The target was a RiboL-PSP-HEPN domain-containing protein from Alphaproteobacteria, possibly just one domain of it: MKAHLIQCHRTFSEGCARAAALRSIYEYLKANAPKALNCDDILRSAVILSVSSFDLLVHDIYRTEVLHRLSLNQPVNFLRVSYNTVVATGYTQSALIEQSIRTENSYKSFVAPDKIAEILRHLVEDCWEKIAAHAGTTAKDCKATLKRVVDLRNRIAHEADVNPALGGIELWPIYSDDVGEAIDFLRNLGSSITDVIDAT

The starting binder was a nanobody of 113 residues: DVQLQASGGGSVQAGGSLRLSCVASQNIPPTKPSGWYRQVPGSQRERVALIKGGTIKYAGSVEGRFTISRDNAKNSIYLQMNNLKPEDSAVYYCRAGPFGEYWGQGTQVTVSS

This is the structural model for those sequences.
Amino acid sequence: MKAHLIQCHRTFSEGCARAAALRSIYEYLKANAPKALNCDDILRSAVILSVSSFDLLVHDIYRTEVLHRLSLNQPVNFLRVSYNTVVATGYTQSALIEQSIRTENSYKSFVAPDKIAEILRHLVEDCWEKIAAHAGTTAKDCKATLKRVVDLRNRIAHEADVNPALGGIELWPIYSDDVGEAIDFLRNLGSSITDVIDAT
Amino acid sequence: DVQLQASGGGSVQAGGSLRLSCVASQNIPPTKPSGWYRQVPGSQRERVALIKGGTIKYAGSVEGRFTISRDNAKNSIYLQMNNLKPEDSAVYYCRAGPFGEYWGQGTQVTVSS
């Protein structure tokens, strides 16, 4: 595997392991702590962490793969950088291009299936078909499952913006087994994305 | 889509037994989680028993008294509930698959002292 993708995958795997550890802490407390203790926010944190780690993976894969291709003089015609940035003699062109990518993508989230396709189509054709085939499923099912995981994260974020004391709005229920399945799905999907990009 | 039909609830005296059944409209792979949750009014649903592959988990309050089983030929999961206590009174829901997408309609269990 390309060295920059090994690093992307390592960072992502550590994030997933931290999310799984939060879920394990929840399970321990649920079995051993007083019944009045509400531990559900640990599960909510595990979801947020796992989705954030996946988002970071897509950001990191795109940025480091583009820089890798530039180092090999491969065309990256989809980038909008100044002529001085690309051809400047004596400058660290990769550092300027890296900062340009970070600035352009700073507001973007790459967890929705269409947003992932928008960014990765510059690196690989038919990205969802290849990613899903690598993951042992169809593109339709893979994207539908990802949407469910993202919807769970978005629901948690909406609850954080709503003050239950003001509106009487109850928090959505969250179940440890669903969190476990979400983490496992994201881990497998992230590995498949990494491997598909590595094969390019 | 999978539809789940739960049955077998009812009223029993403390110390009694009930057997809950849940029939799925399609085969549910054993590698996907399936199980039973229960809910009392004003509370969130809580896991009672889960089966996934060869692994079974129980809530501590029911371990030794409840047994989950699966019959793949009948697309069914079961919960045998023995030595029932008043605190076991709840609506019992079966579920199949991840993320809570496939829930049964619930069956009431009432245990009187």

The site was mostly helical. It included the target's acidic D177, D178 and E181, the basic R23, R148 and R155, a small patch formed by T145, V149 and A182, and a loop carrying P173, I174 and Y175. Residues are numbered sequentially along each chain, not by an antibody scheme. All structures and binding effects described here were computed, and none was measured in a laboratory.

The first step was K57Y, in the binder's CDR2, where the lysine lay near the like charge of the target's R23. Computationally, the mutant bound comparably to the running best, the starting design, and it was not kept. The tyrosine found no stable partner. Elsewhere, the binder's E101 gained a salt bridge to the target's R148, but the binder's R47 now lay near R23, so one repulsion may simply have replaced another.

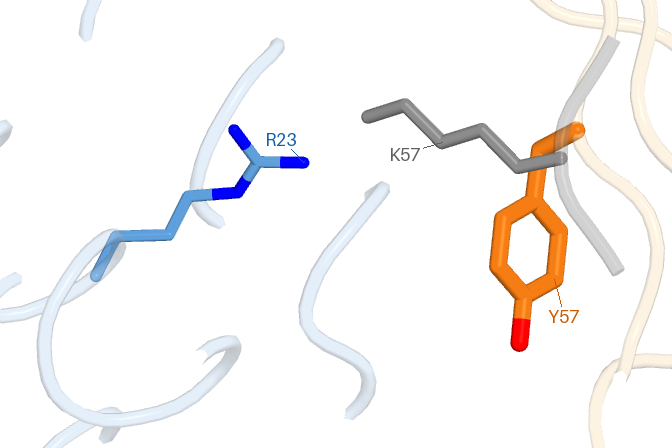
K57Y is shown near the target's R23, with the old side chain gray, the new one orange and target residues blue. These views use one predicted model apiece and draw its polar contacts as dashes; the text follows the consensus of the predictions, so the two can differ.

Next came E101D, which shortened a CDR3 side chain resting against the target's R148. For predicted binding, the mutation was neutral and was set aside. The aspartate kept that contact and added a salt bridge to R148, while the binder's R47 again neighboured R23. Either acid appeared to suit the position.

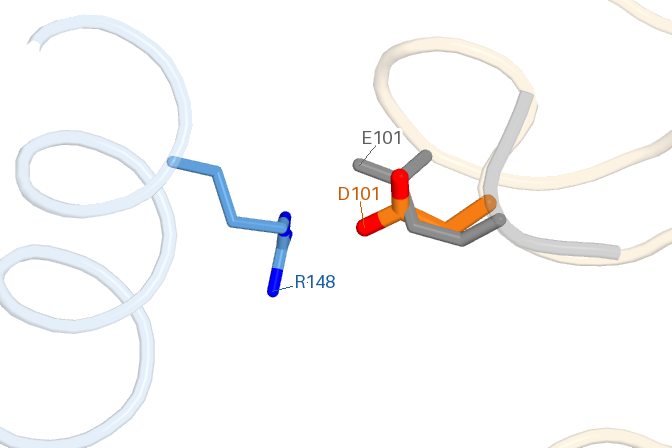
E101D is shown with the target's R148.

E101I replaced the same glutamate beside R148 with a branched hydrocarbon. Computed against the running best, the outcome was strongly negative. No reliable binding pose emerged. Since aspartate had been tolerated, the negative charge facing the arginine probably mattered more than side-chain length.

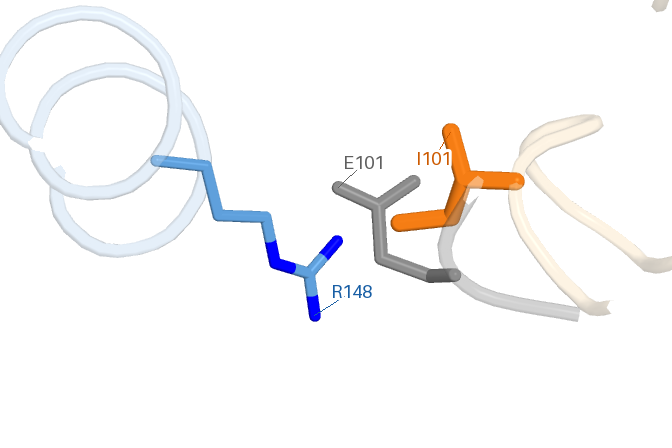
E101I is overlaid on the earlier design's pose, beside the target's R148.

R95Y changed the CDR3 arginine that formed a salt bridge with the target's D178. Computationally, this binder fared far worse than the running best. It could not be placed on the target with confidence. Tyrosine can donate a hydrogen bond, but it lacks the positive charge that likely anchored this position.

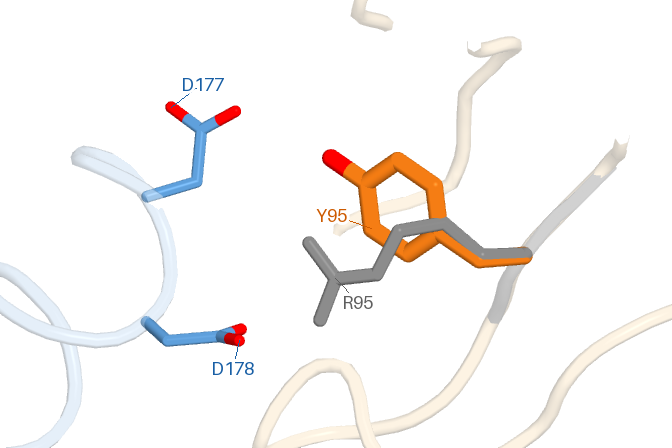
R95Y is overlaid on the earlier design's pose, near the target's D177 and D178.

P33L altered a CDR1 proline that lay against the target's E181. As far as predicted binding went, the mutation was beneficial, and it became the running best. Leucine kept the contact, and the binder's K52 now nestled against E181 as well as pairing with its charge. A glutamate has a nonpolar stem below its carboxylate, and leucine may have fitted that stem better while helping to seat the lysine.

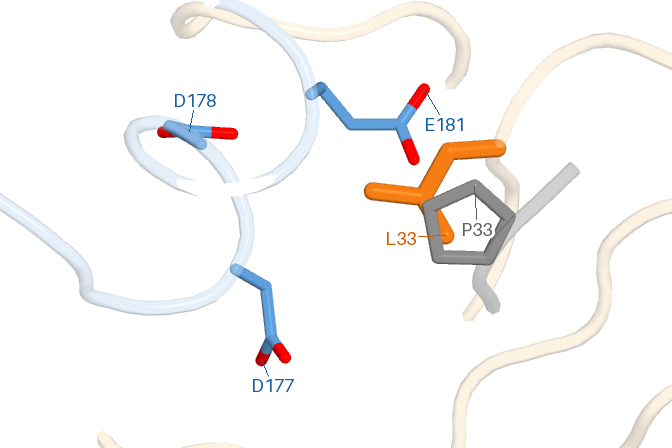
P33L is shown with the target's D177, D178 and E181.

With L33 carried forward, the next step was F99K in CDR3. The phenylalanine lay across the target's T145, R148, V149, D178, E181 and A182, and its backbone hydrogen-bonded to D178. The computed outcome was strongly negative relative to the running best. The complex had no dependable pose. Despite the nearby acids, lysine was probably a poor substitute for a broad ring covering nonpolar surface, and R148 may have repelled it.

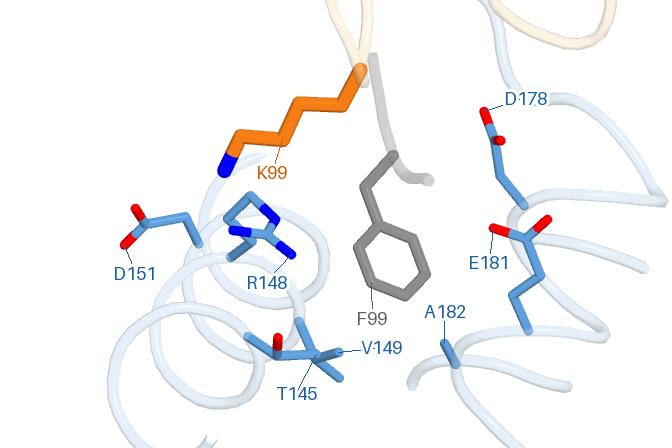
F99K is shown with the target's T145, R148, V149, D151, D178, E181 and A182.

G100Y added a ring to the neighbouring CDR3 glycine, which only grazed the target's D178. Computationally, the mutant bound less well than the running best. The tyrosine rested on the target's D177, but the binder's F99 lost its backbone hydrogen bond to D178. The binder's K57 also lost a salt bridge to D177, along with its proximity to R23. The bulky ring may have pushed the binder out of register.

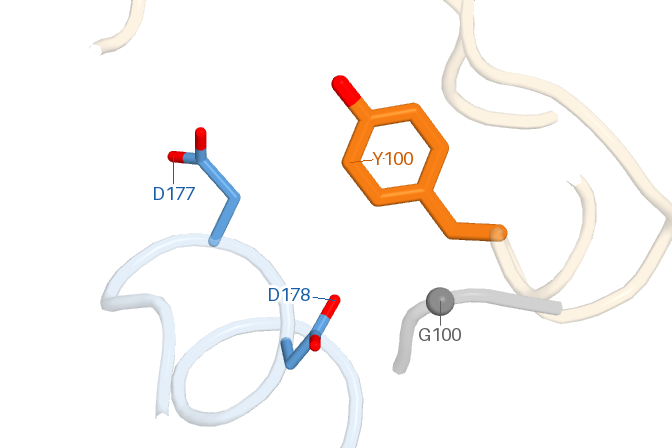
G100Y is shown near the target's D177 and D178, with the old binder overlaid on the new pose.

K52S shortened the CDR2 lysine that lay against the target's E181 and formed a salt bridge with it. For predicted binding, the mutation was detrimental. Serine made no lasting contact, and the binder lost the hydrogen bonds from its Y37 to D177 and from its F99 backbone to D178. Lysine's reach and charge apparently steadied the surrounding interface too.

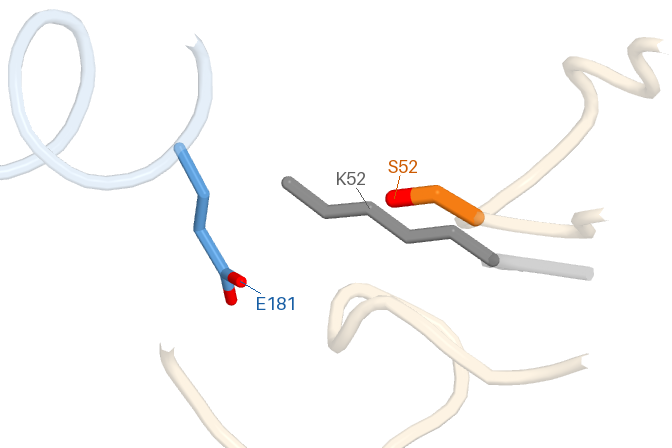
K52S is shown with the target's E181.

L33I exchanged the leucine against the target's E181 for its isomer. Computed against the running best, the outcome was negative. Isoleucine still touched E181, but the same Y37 and F99 hydrogen bonds disappeared. It branches closer to the backbone than leucine does, which may have shifted how the binder sat.

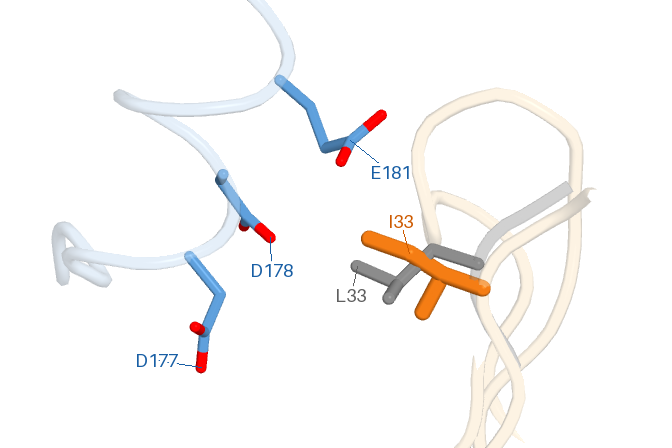
L33I is shown with the target's D177, D178 and E181.

F99S removed the ring that spanned the target's patch around V149 and A182. Computationally, the binder carrying it compared unfavorably with the running best. Serine merely brushed the target's T145 and R148, and the backbone hydrogen bond to D178 was gone. Together with F99K, this suggested that the patch needed a large nonpolar cover, and that a misplaced charge cost more than a gap.

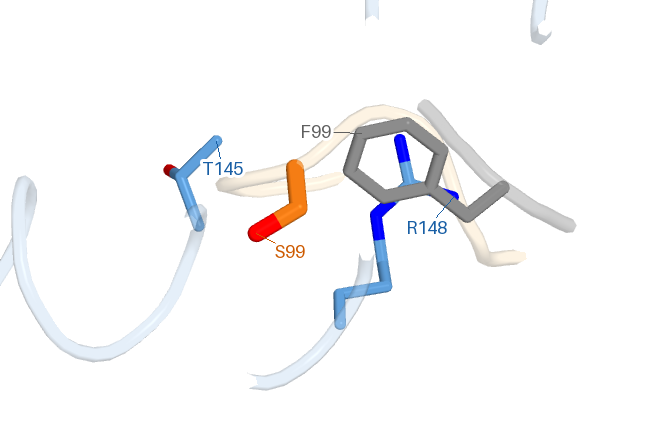
F99S is shown near the target's T145 and R148, with the old binder overlaid on the new pose.

R95L put a hydrocarbon in place of the arginine paired with the target's D178. As far as predicted binding went, it was severely detrimental. The modelling yielded no trustworthy arrangement of the two proteins. Leucine would have left the aspartate without its charged partner, as tyrosine probably had.

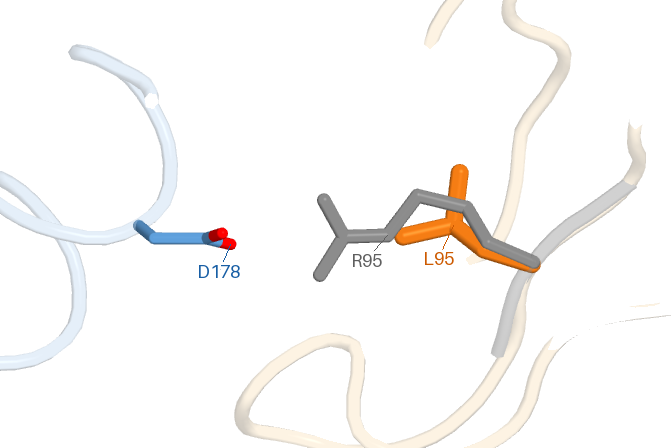
R95L is overlaid on the earlier design's pose, beside the target's D178.

R95E reversed the charge on the binder's side of that salt bridge to D178. The computed outcome was strongly negative compared with the running best. Again no pose was convincing. Glutamate would be expected to repel D178, though the neutral substitutions suggested that losing the arginine was damaging enough.

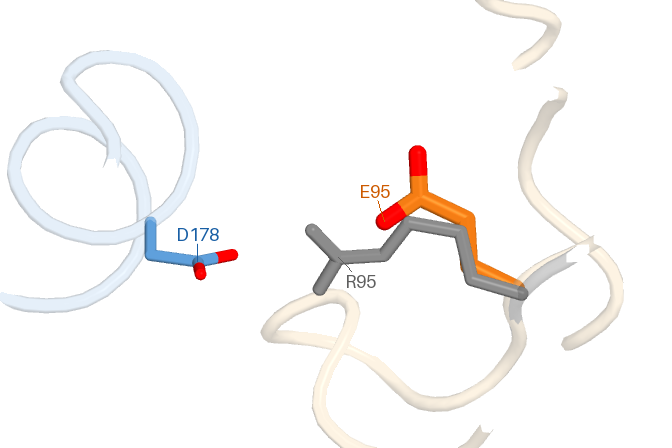
R95E is overlaid on the earlier design's pose, beside the target's D178.

L50K introduced a positive charge where a CDR2 leucine rested on the target's D177. Computationally, the mutant bound far less well than the running best. The lysine formed no salt bridge and only skimmed E181, while the binder's L33 and K52 lost their close fit against that residue. The binder's K57 left R23, its R47 settled against D177, and its P98 backbone hydrogen-bonded to R148, but these changes did not compensate. Leucine's shape seemed more useful here than another charge.

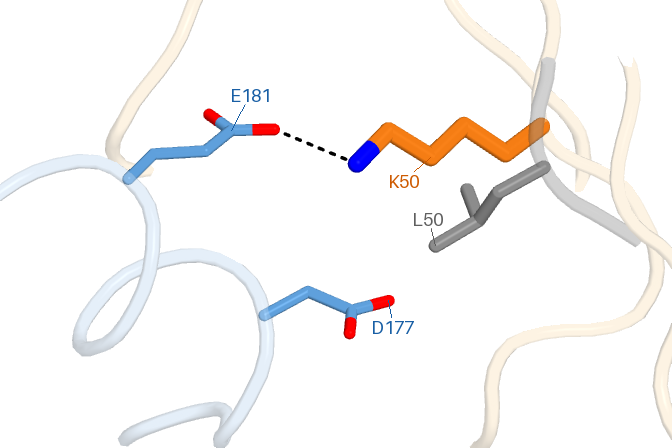
L50K is shown with the target's D177 and E181.

K52N placed a neutral amide where lysine had paired with the target's E181. For predicted binding, the mutation was severely detrimental. Asparagine hardly reached E181, the binder's L33 lost its contact there, and Y37 lost its hydrogen bond to D177. The missing charge and length probably hurt, although the contacts did not explain why asparagine fared worse than serine.

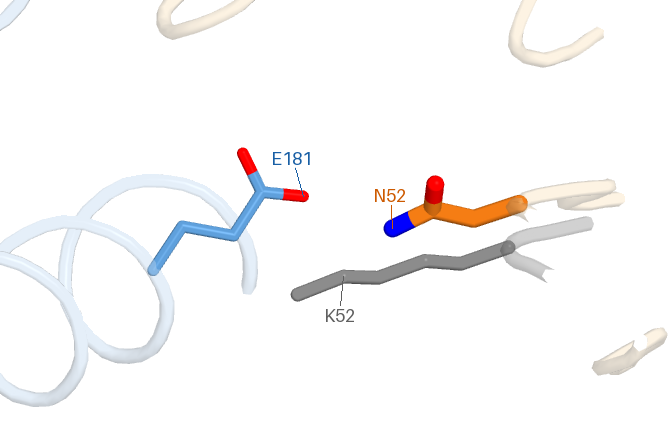
K52N is shown with the target's E181.

K52T tried a small, branched alcohol in place of that same partner of E181. Computed against the running best, the outcome was negative. Threonine made only glancing contact, and the binder lost both the L33 contact with E181 and the Y37 and F99 hydrogen bonds. None of the short, neutral residues tried appeared able to do lysine's job.

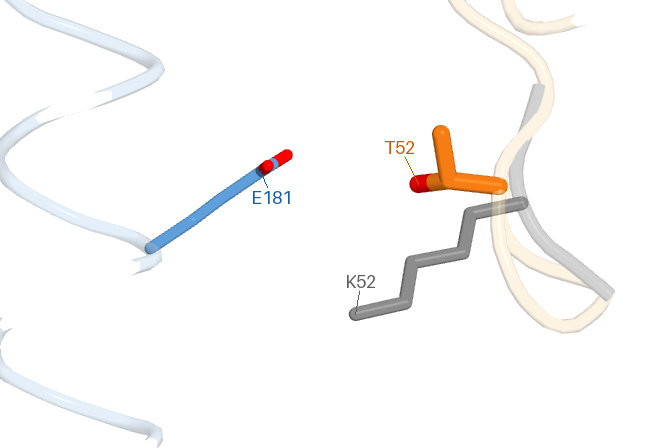
K52T is shown near the target's E181, with the old binder overlaid on the new pose.

L33W greatly enlarged the CDR1 side chain lying against the target's E181. Computationally, this binder compared unfavorably with the running best. Tryptophan hydrogen-bonded to E181, but the binder's K52 no longer lay snugly against that glutamate, and Y37 lost its hydrogen bond to D177. The ring probably crowded its neighbours, costing more than the new bond supplied.

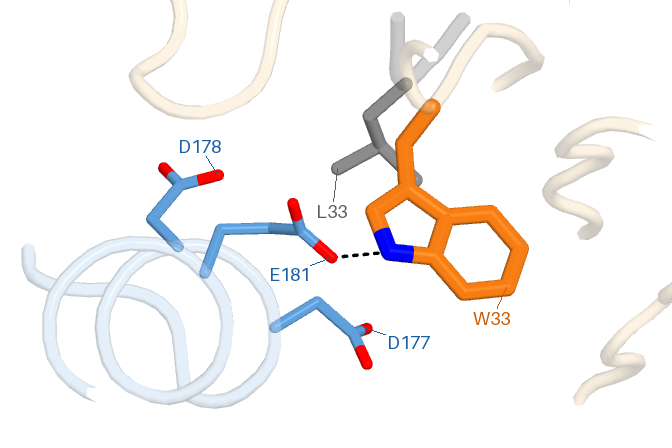
L33W is shown with the target's D177, D178 and E181.

G100N gave a modest polar side chain to the glycine that grazed the target's D178. As far as predicted binding went, the mutation was beneficial, and it joined L33 in the running best. Asparagine lightly touched the target's R155, Y175 and D178. Such faint contacts did not fully explain the gain, but a compact amide may have suited this polar space without the disruption seen with tyrosine.

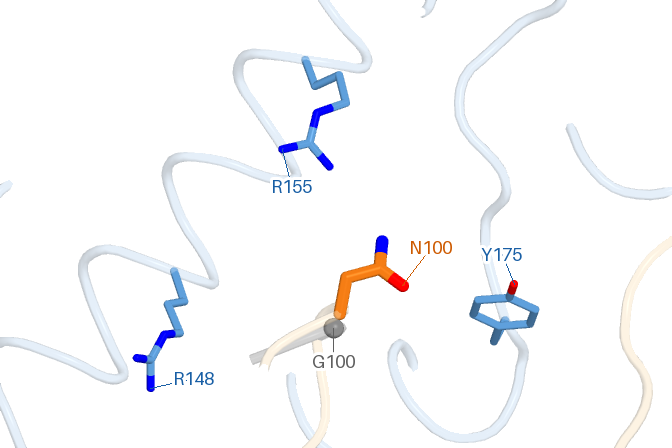
G100N is shown with the target's R148, R155 and Y175.

The best design overall carried P33L and G100N. It was predicted to bind far better than the start, with moderate confidence in the modelled interface.

Its sequence was: DVQLQASGGGSVQAGGSLRLSCVASQNIPPTKLSGWYRQVPGSQRERVALIKGGTIKYAGSVEGRFTISRDNAKNSIYLQMNNLKPEDSAVYYCRAGPFNEYWGQGTQVTVSS

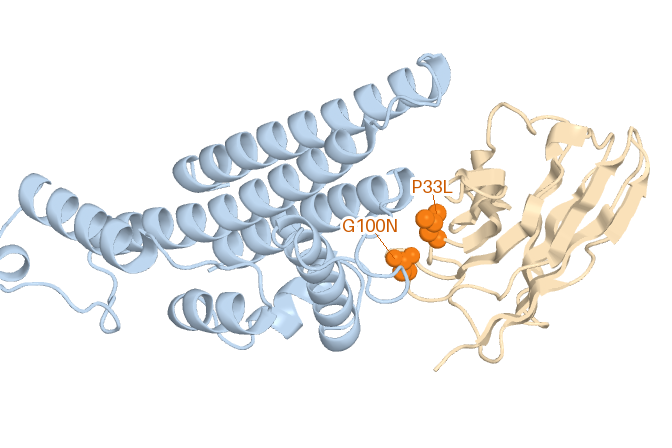
The final complex is shown with the target pale blue, the binder pale orange and the side chains that differ from the start as orange spheres.

The predictions favored a binder that met the target's acids with long, well-placed positive side chains: R95 for D178 and K52 for E181. Beside these, they favored the aromatic F99 over the patch around V149 and A182, and an acid at binder position 101 facing R148. Leucine was preferred at position 33 against E181 and at position 50 against D177, and a compact polar asparagine at position 100.

The binder's framework also contributed in the final model, although no step tested it. Y37, R45 and W103 lay against the target's Y175, and Q44 met P173 and the backbone of I174. Y37 hydrogen-bonded to D177, and R47 formed salt bridges with E27 and D177.

The predictions argued against removing the charge at binder positions 52, 95 or 101, placing lysine at 50 or 99, shrinking F99, or putting large rings at 33 or 100. Even isoleucine was a poorer fit than leucine at 33. An acidic site did not reward positive charge everywhere, and a new contact was of little use when it displaced those already holding D177, D178 and E181.